Notes on a designed minibinder for an Enterobacterales ASCH domain protein

The most distinctive feature of this site was a phenylalanine on a target loop, a large, greasy aromatic ring that several binder side chains could cover at once. Around it lay smaller hydrophobic residues, a histidine and several charged side chains. The target was an ASCH domain-containing protein from Enterobacterales, and the binder was a helical minibinder of 63 residues.

Target sequence: MKALSIRQPWAWLITHGHKDIENRSWNTHQRGPVLIHASAQLASKADMEKAKEILRAKFGHSLMLPERKYFSYGAIVGVATITDCVEESDSPWFFGPKGFTLADAKTLKPVSIRGRLSFFETGLRPHAVFNLLVPNEHTDDTEIKAACFQGK
Starting binder sequence: SAREKFNSLSVERRRALVIKYKKDNPQNIEVIEKVKKMSDEEFLKHSAELVKVDKSFRDFLLQ

This is the structural model for those sequences.
């Protein structure tokens, strides 16, 4: 399954079902399930304050948002479904200029892998029942299999 | 081995262990409901993948 690399805290907000759109400068025809890769880059203080402000406006508080050090980084952390690519949205999470609308987001047990630009193939898929990643049936990549089979 | 131990159990016992393992995390409520409702055939397929890929579950089985 393809993944998209997203900076924290935005990856966390997507996989926990709070953020329903991903902002990009480019269009895509990609639709359906995509793995959410949390970028290795430390969440910025500015982005943390922006996320807290939106959460306070929507929920009256931001207590659900972890501190920057407790996010996963450089790992696949969940899955969501891309439903559309839009240039306008009423979502408080839409900053533009384009947005990939997201549904059916959920967290998965993290698997550390290097991120890549745009959509990239991982050789992994979500398990049908459990919230964890498994290798694709025909993957021969020993490094991908090792990353999946690590404890914690 | 944890896989050999788990694969030697009855379907009923395996299902109970998976539910017990998942019970402490509120995020697993939906997973637990699926595990309870699925057929024995579906459960055996999915639990075989779980024990293969999840080291934390293997460690749970050996305590």
């Amino acid at each position: 399954m393809k993944a998209l690399s997203i900076r924290q805290p935005w990856a966390w907000l997507i996989t926990h079902g709070h953020k329903d759109i991903e902002n990009r400068s480019w269009n895509t025809h990609q639709r359906g399930p995509v793995l959410i890769h949390a970028s290795a880059q430390l969440a910025s203080k500015a982005d943390m304050e922006k996320a807290k402000e939106i959460l306070r406006a929507k929920f009256g508080h931001s207590l659900m948002l972890p501190e920057r050090k407790y996010f996963s980084y450089g790992a696949i952390v969940g899955v969501a479904t891309i439903t559309d690519c839009v240039e306008e949205s009423d979502s408080p999470w839409f900053f533009g200029p384009k947005g990939f609308t997201l549904a059916d987001a959920k967290t998965l047990k993290p698997v550390s892998i290097r991120g890549r630009l745009s959509f990239f193939e991982t050789g992994l898929r979500p398990h049908a029942v459990f919230n964890l990643l498994v290798p694709n049936e025909h993957t021969d990549d020993t490094e991908i299999k090792a990353a999946c089979f690590q404890g914690k | 081995s944890a896989r050999e131990k788990f694969n030697s159990l009855s379907v009923e016992r395996r299902r109970a262990l998976v539910i017990k393992y998942k019970k402490d995390n509120p995020q697993n409520i939906e997973v637990i409901e699926k595990v309870k409702k699925m057929s024995d055939e579906e459960f055996l397929k999915h639990s075989a993948e779980l024990v293969k890929v999840d080291k934390s579950f293997r460690d749970f089985l050996l305590q």

The phenylalanine was the target's Phe130. In the starting design, binder residues Val18, Lys22, Val31, Val35 and Leu50 packed against it. Binder Met38 and His46 covered target Val129, Glu49 paired with target Arg125, Val53 sat among target Leu132, Val134 and Phe149, and Asp54 formed a salt bridge with target Lys109. Structures and outcomes alike were computed, not measured.

The first mutant was D54G + K55R + R58K, at the end of the binder. Asp54 held the salt bridge to target Lys109, while Lys55 and Arg58 made only light contact near target Phe149. The mutant ranked far worse, and the starting design remained the current lead. The binder could no longer be placed confidently. Glycine has no charged side chain to pair with Lys109, which may have contributed, though the three edits were not separated.

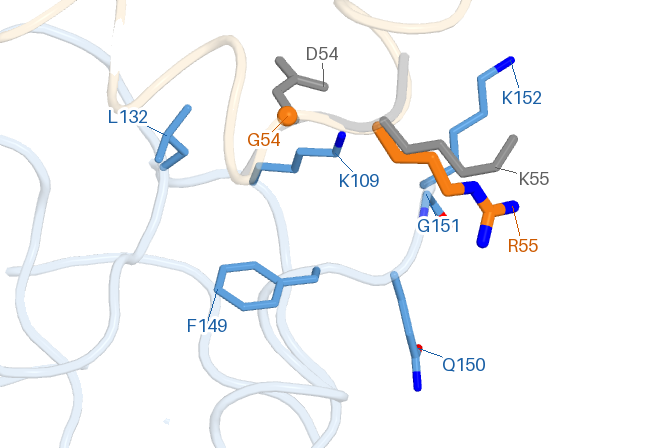
Close-up of D54G and K55R laid onto the earlier design's pose, with old side chains gray, new ones orange and target residues Lys109, Leu132, Phe149, Gln150, Gly151 and Lys152 blue. Dashes in these pictures mark polar contacts in a single prediction; the text counts only contacts that most of the models share.

Next came K22L + M38Y + K55S. Lys22 packed on target Phe130, Met38 on target Val129, and Lys55 lightly touched target Phe149 and Gly151. Predicted binding was reduced, so the lead stood. Leu22 and Tyr38 kept their partners, and Ser56 gained a hydrogen bond to target Lys109, but Val35 lost its packing on Phe130. That loss may have mattered; the contacts do not settle it.

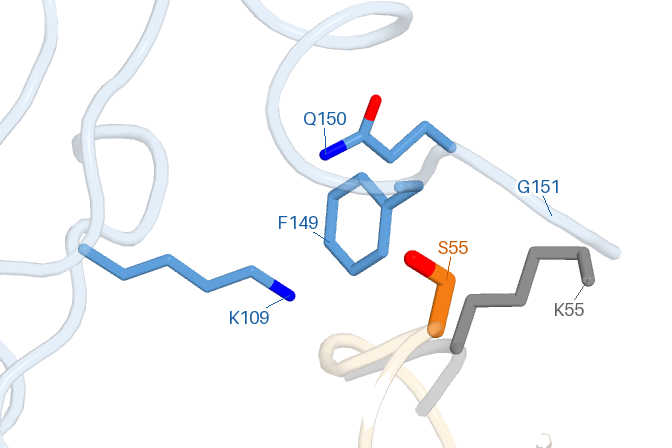
Close-up of K55S, with target residues Lys109, Phe149, Gln150 and Gly151.

M38H + D54S + S56V followed. Met38 lay on target Val129, Asp54 bridged to target Lys109, and Ser56 lightly touched the same lysine. This combination was expected to reduce affinity greatly, and the lead was kept. No reliable placement emerged. Serine is uncharged and could not replace the salt bridge, a plausible part of the loss.

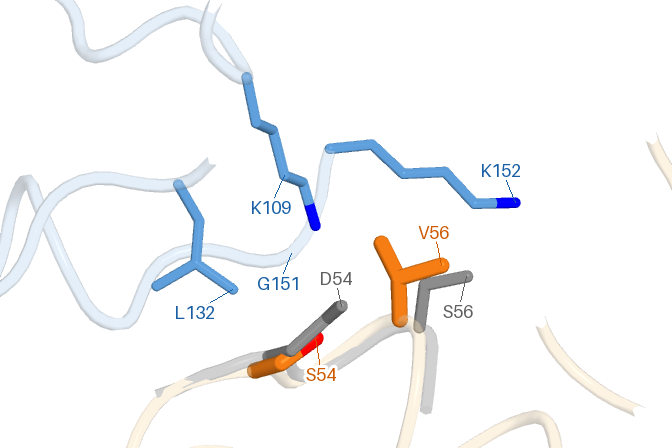
Close-up of D54S and S56V laid onto the earlier design's pose, with target residues Lys109, Leu132, Gly151 and Lys152.

The mutant Q27H + E49S changed a loop residue and a helix residue. Gln27 lightly touched target His16, Thr107 and Asn131; Glu49 paired with target Arg125 and hydrogen-bonded to target His127. It was far inferior by the score, leaving the lead unchanged. The predicted complex lost its definition. Serine has no charge to offer Arg125, but Q27H could equally have been responsible.

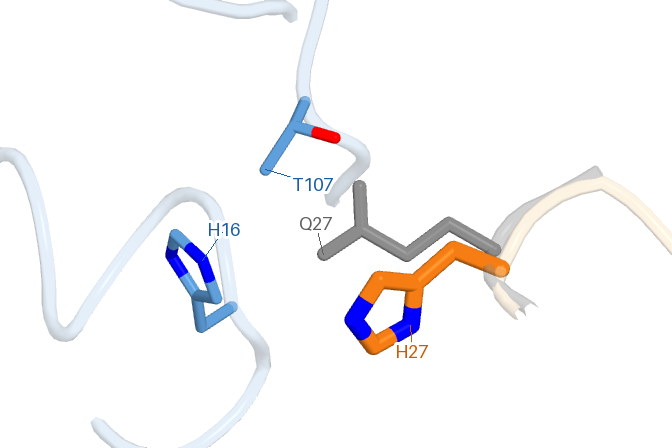
Close-up of Q27H laid onto the earlier design's pose, with target residues His16 and Thr107.

In K34G + K52M, both old residues were peripheral: Lys34 brushed target Ala128 and Val129, and Lys52 brushed target Phe149. The pair was predicted to be damaging, and neither edit was carried forward. Gly34 made no lasting contact, as might be expected without a side chain, and Met52 only grazed target Cys148.

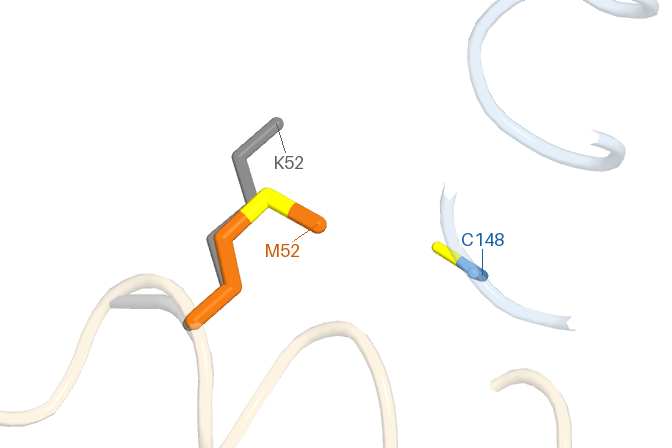
Close-up of K52M, with the old binder laid onto the new pose and target residue Cys148.

K22L + K34W + H46Y came next. Lys22 packed on target Phe130, Lys34 made slight contact with target Ala128 and Val129, and His46 packed on target His127 and Val129. Predicted binding was greatly reduced, and the lead held. The binder had no dependable position. Two bulkier aromatic side chains may have crowded the site, but this remains a guess.

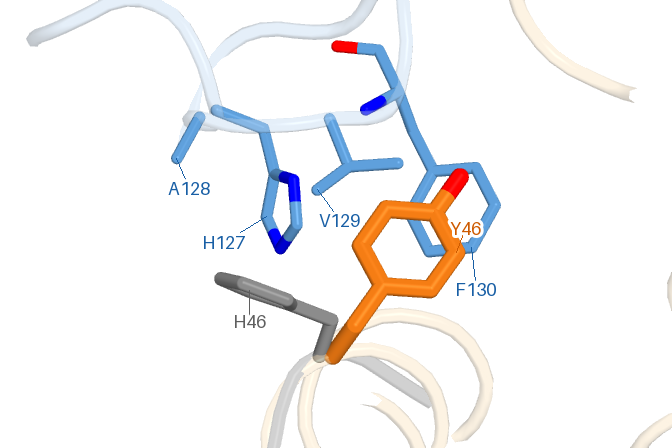
Close-up of H46Y laid onto the earlier design's pose, with target residues His127, Ala128, Val129 and Phe130.

A gentler set was Y21F + E49D + S56A. Tyr21 had no lasting target contact, Glu49 held target Arg125 and His127, and Ser56 lightly touched target Lys109. Predicted binding was essentially unchanged, so the lead was not replaced. Asp49 kept its hydrogen bond and packing with His127 but not the salt bridge to Arg125, perhaps because its side chain is shorter. Lys52 gained packing on target Phe149.

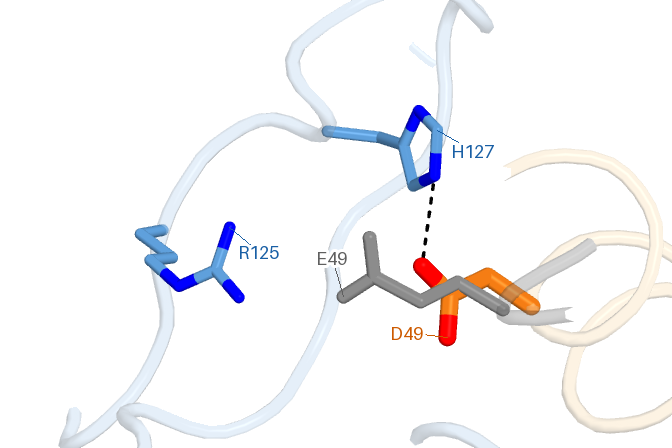
Close-up of E49D, with target residues Arg125 and His127.

H46Y returned in H46Y + E49L + L50Y. His46 packed on target His127 and Val129, Glu49 paired with Arg125 and bonded to His127, and Leu50 packed on target Phe130. The mutant was predicted to be strongly damaging, and the lead stayed. It gave no trustworthy pose. Leucine at 49 could neither pair with Arg125 nor hydrogen-bond through its side chain, one possible reason among three edits.

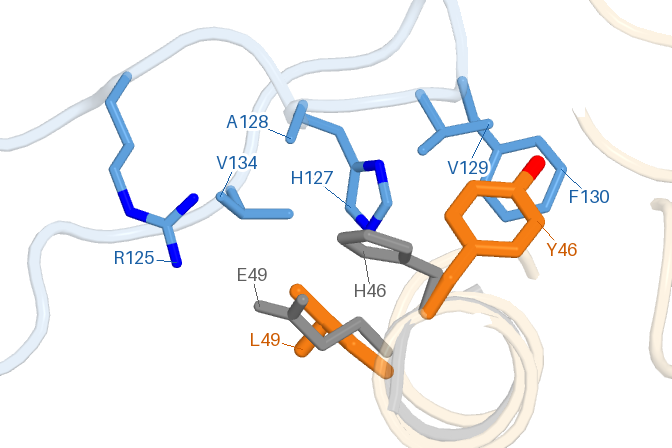
Close-up of H46Y and E49L laid onto the earlier design's pose, with target residues Arg125, His127, Ala128, Val129, Phe130 and Val134.

With H46T + S56T + R58I, His46 again gave up its place on target His127 and Val129, while Ser56 and Arg58 had only slight contacts, with target Lys109 and Phe149 respectively. It ranked far worse than the lead, which was retained. The interface was not confidently resolved. Threonine is smaller than histidine and not aromatic, so poorer cover is a reasonable suspicion.

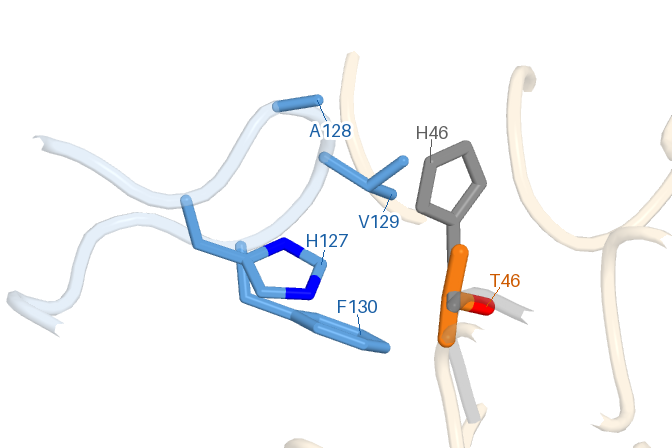
Close-up of H46T, with target residues His127, Ala128, Val129 and Phe130.

Then Q27P + L50F + K55E was modelled. Gln27 lightly touched target His16, Thr107 and Asn131, Leu50 packed on target Phe130, and Lys55 grazed target Phe149 and Gly151. Affinity was expected to fall sharply, and the lead was unaltered. Again the binder's placement was uncertain. Phenylalanine is larger than leucine and may have fitted poorly, but the other edits could also explain the drop.

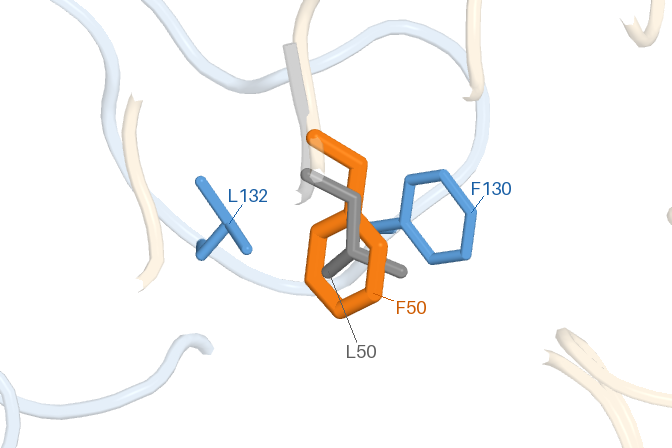
Close-up of L50F, with target residues Phe130 and Leu132.

K22F + E30D + K52R altered three helix positions. Lys22 packed on target Phe130, Glu30 had no lasting contact, and Lys52 lightly touched target Phe149. The mutant was predicted to be advantageous and became the current lead, with all three edits carried forward. Phe22 still packed on Phe130, now as one aromatic ring against another, a likely source of benefit. Asp30 lightly touched target Asn131, and Lys34 gained packing on target Val129, although Val35 lost its contact with Phe130.

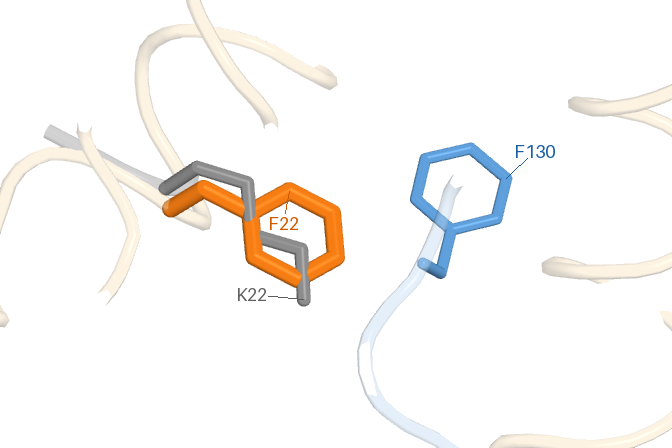
Close-up of K22F, with target residue Phe130.

On that lead, K45R + E49S + V53I was tried. Lys45 had no lasting target contact, Glu49 held Arg125 and His127, and Val53 packed on target Val134 and Phe149. This ranked better still and became the new lead, keeping all three edits. The pose shifted. Arg45 formed a salt bridge with target Asp141 and packed on Asp140 and Ile144; Ser49 hydrogen-bonded to target His138 and Asp140; Ile53 packed on target Leu132. Gln27 packed on target His16 and Thr107, and its backbone hydrogen-bonded to Asn131. Positive charge beside the target's acidic residues probably helped.

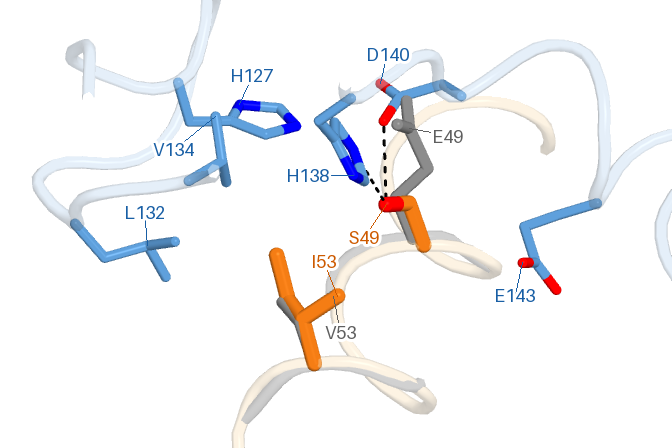
Close-up of E49S and V53I, with the old binder laid onto the new pose and target residues His127, Leu132, Val134, His138, Asp140 and Glu143.

The next mutant was N28L + D30I + D54P. In the lead, Asn28 hydrogen-bonded to target Asn131, Asp30 did the same and bridged to target Lys106, and Asp54 bridged to Lys109 while packing on Leu132. The changes were predicted to be severely damaging, and the lead was kept. No confident complex remained. All three new side chains are nonpolar and could not replace those polar contacts.

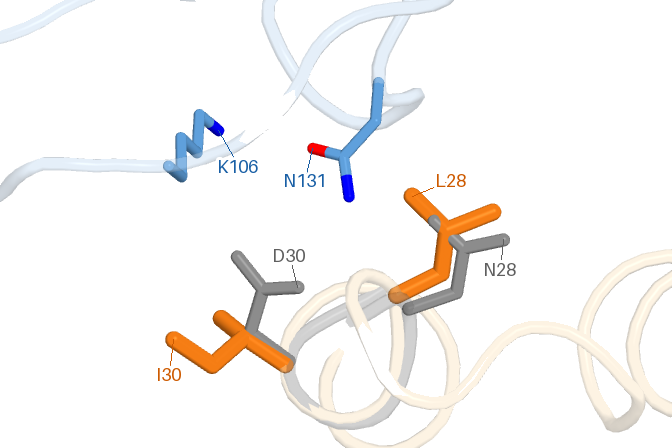
Close-up of D30I and N28L laid onto the earlier design's pose, with target residues Lys106 and Asn131.

S8W + M38F paired a residue without lasting target contact, Ser8, with Met38, which packed on target Val129. The mutant was inferior by the score, so neither edit was kept. Trp8 found no lasting contact either, and Phe38 still covered Val129. However, the pose shifted and Arg45 lost its contacts with target Asp141 and Ile144, which may account for the decline.

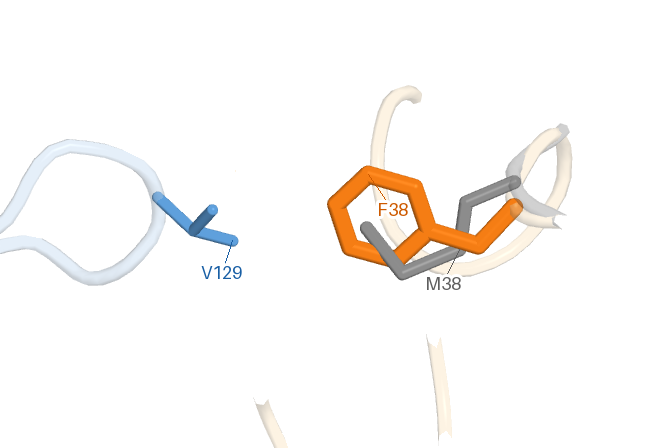
Close-up of M38F, with the old binder laid onto the new pose and target residue Val129.

R45K + D54N tested two charged positions. Arg45 bridged to target Asp141 and packed on Asp140 and Ile144; Asp54 bridged to target Lys109 and packed on Leu132. Predicted binding was much reduced, and the lead stood. In a shifted pose, Lys45 made no lasting contact, and Asn54, being uncharged, kept only the packing on Leu132. His46 and Ser49 also lost their hydrogen bonds to Asp140, and Ser49 its bond to His138. Losing both salt bridges is a likely, though shared, cause.

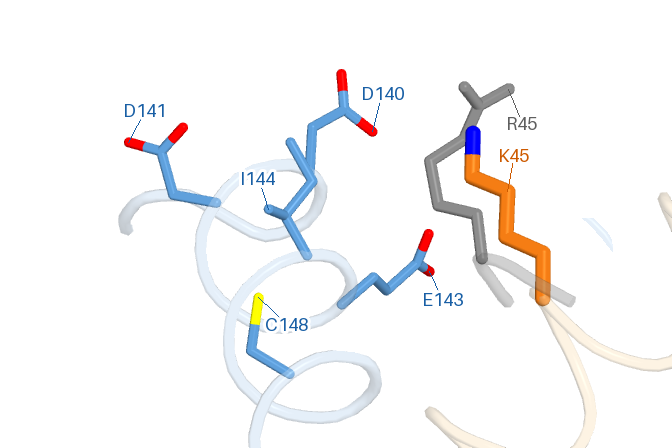
Close-up of R45K, with target residues Asp140, Asp141, Glu143, Ile144 and Cys148.

D54E + S56A was then modelled. Asp54 bridged to target Lys109 and packed on Leu132, while Ser56 lightly touched Lys109. The pair was expected to enhance affinity and replaced the lead. Glu54 kept the salt bridge and the packing on Leu132, and added packing on Lys109. Its longer side chain, with the same charge, may explain the gain; Ala56 still made only slight contact.

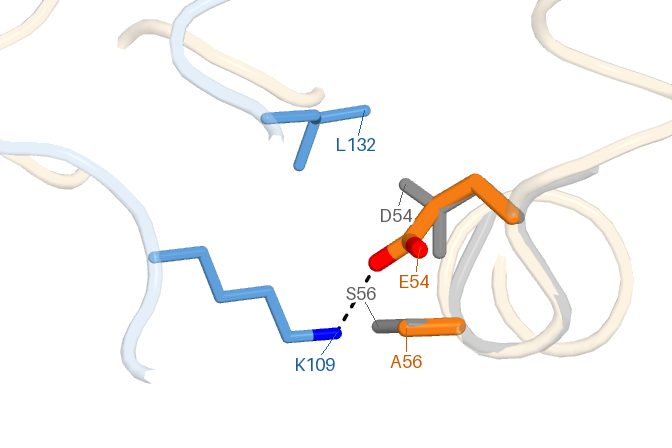
Close-up of D54E and S56A, with the old binder laid onto the new pose and target residues Lys109 and Leu132.

That mutant was the overall best, predicted to be far better than the start. It carried K22F + E30D + K45R + E49S + K52R + V53I + D54E + S56A.

Final binder sequence: SAREKFNSLSVERRRALVIKYFKDNPQNIDVIEKVKKMSDEEFLRHSASLVRIEKAFRDFLLQ

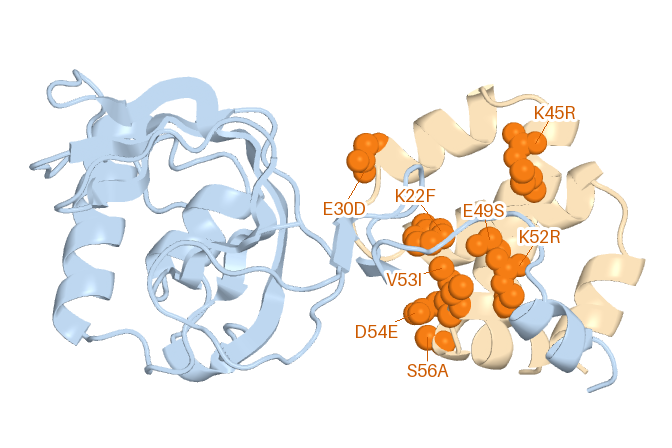
The whole final complex, with the target pale blue, the binder pale orange and the side chains that differ from the start shown as orange spheres.

For this target, the predictions favor a hydrophobic cover over Phe130, here supplied by binder Phe22, Val31 and Leu50. Phenylalanine at 22 appeared in an improved mutant, while leucine there appeared only in poorer ones. Both aromatic replacements of Leu50 came with large losses, so leucine looks the safer choice, though neither was tested alone. Met38 and His46 are also best left in place: every mutant that changed either ranked worse, always alongside other edits.

At position 54, the predictions favor a negative charge facing target Lys109. Glycine, serine, proline and asparagine all appeared in much poorer mutants; aspartate served well, and glutamate came with a further gain. Near target Asp140 and Asp141, arginine at 45 looks preferable to lysine. Around target Asn131, polar residues at 27, 28 and 30 suit the hydrogen bonding, and nonpolar replacements are best avoided.

Position 49 depended on its surroundings. Serine accompanied a large loss in the original pose but a gain once the pose had shifted and Arg45 was present, so it should be judged together with its neighbors. Because most edits came in groups, these preferences remain predictions about combinations, and whether any of these designs really binds is unknown.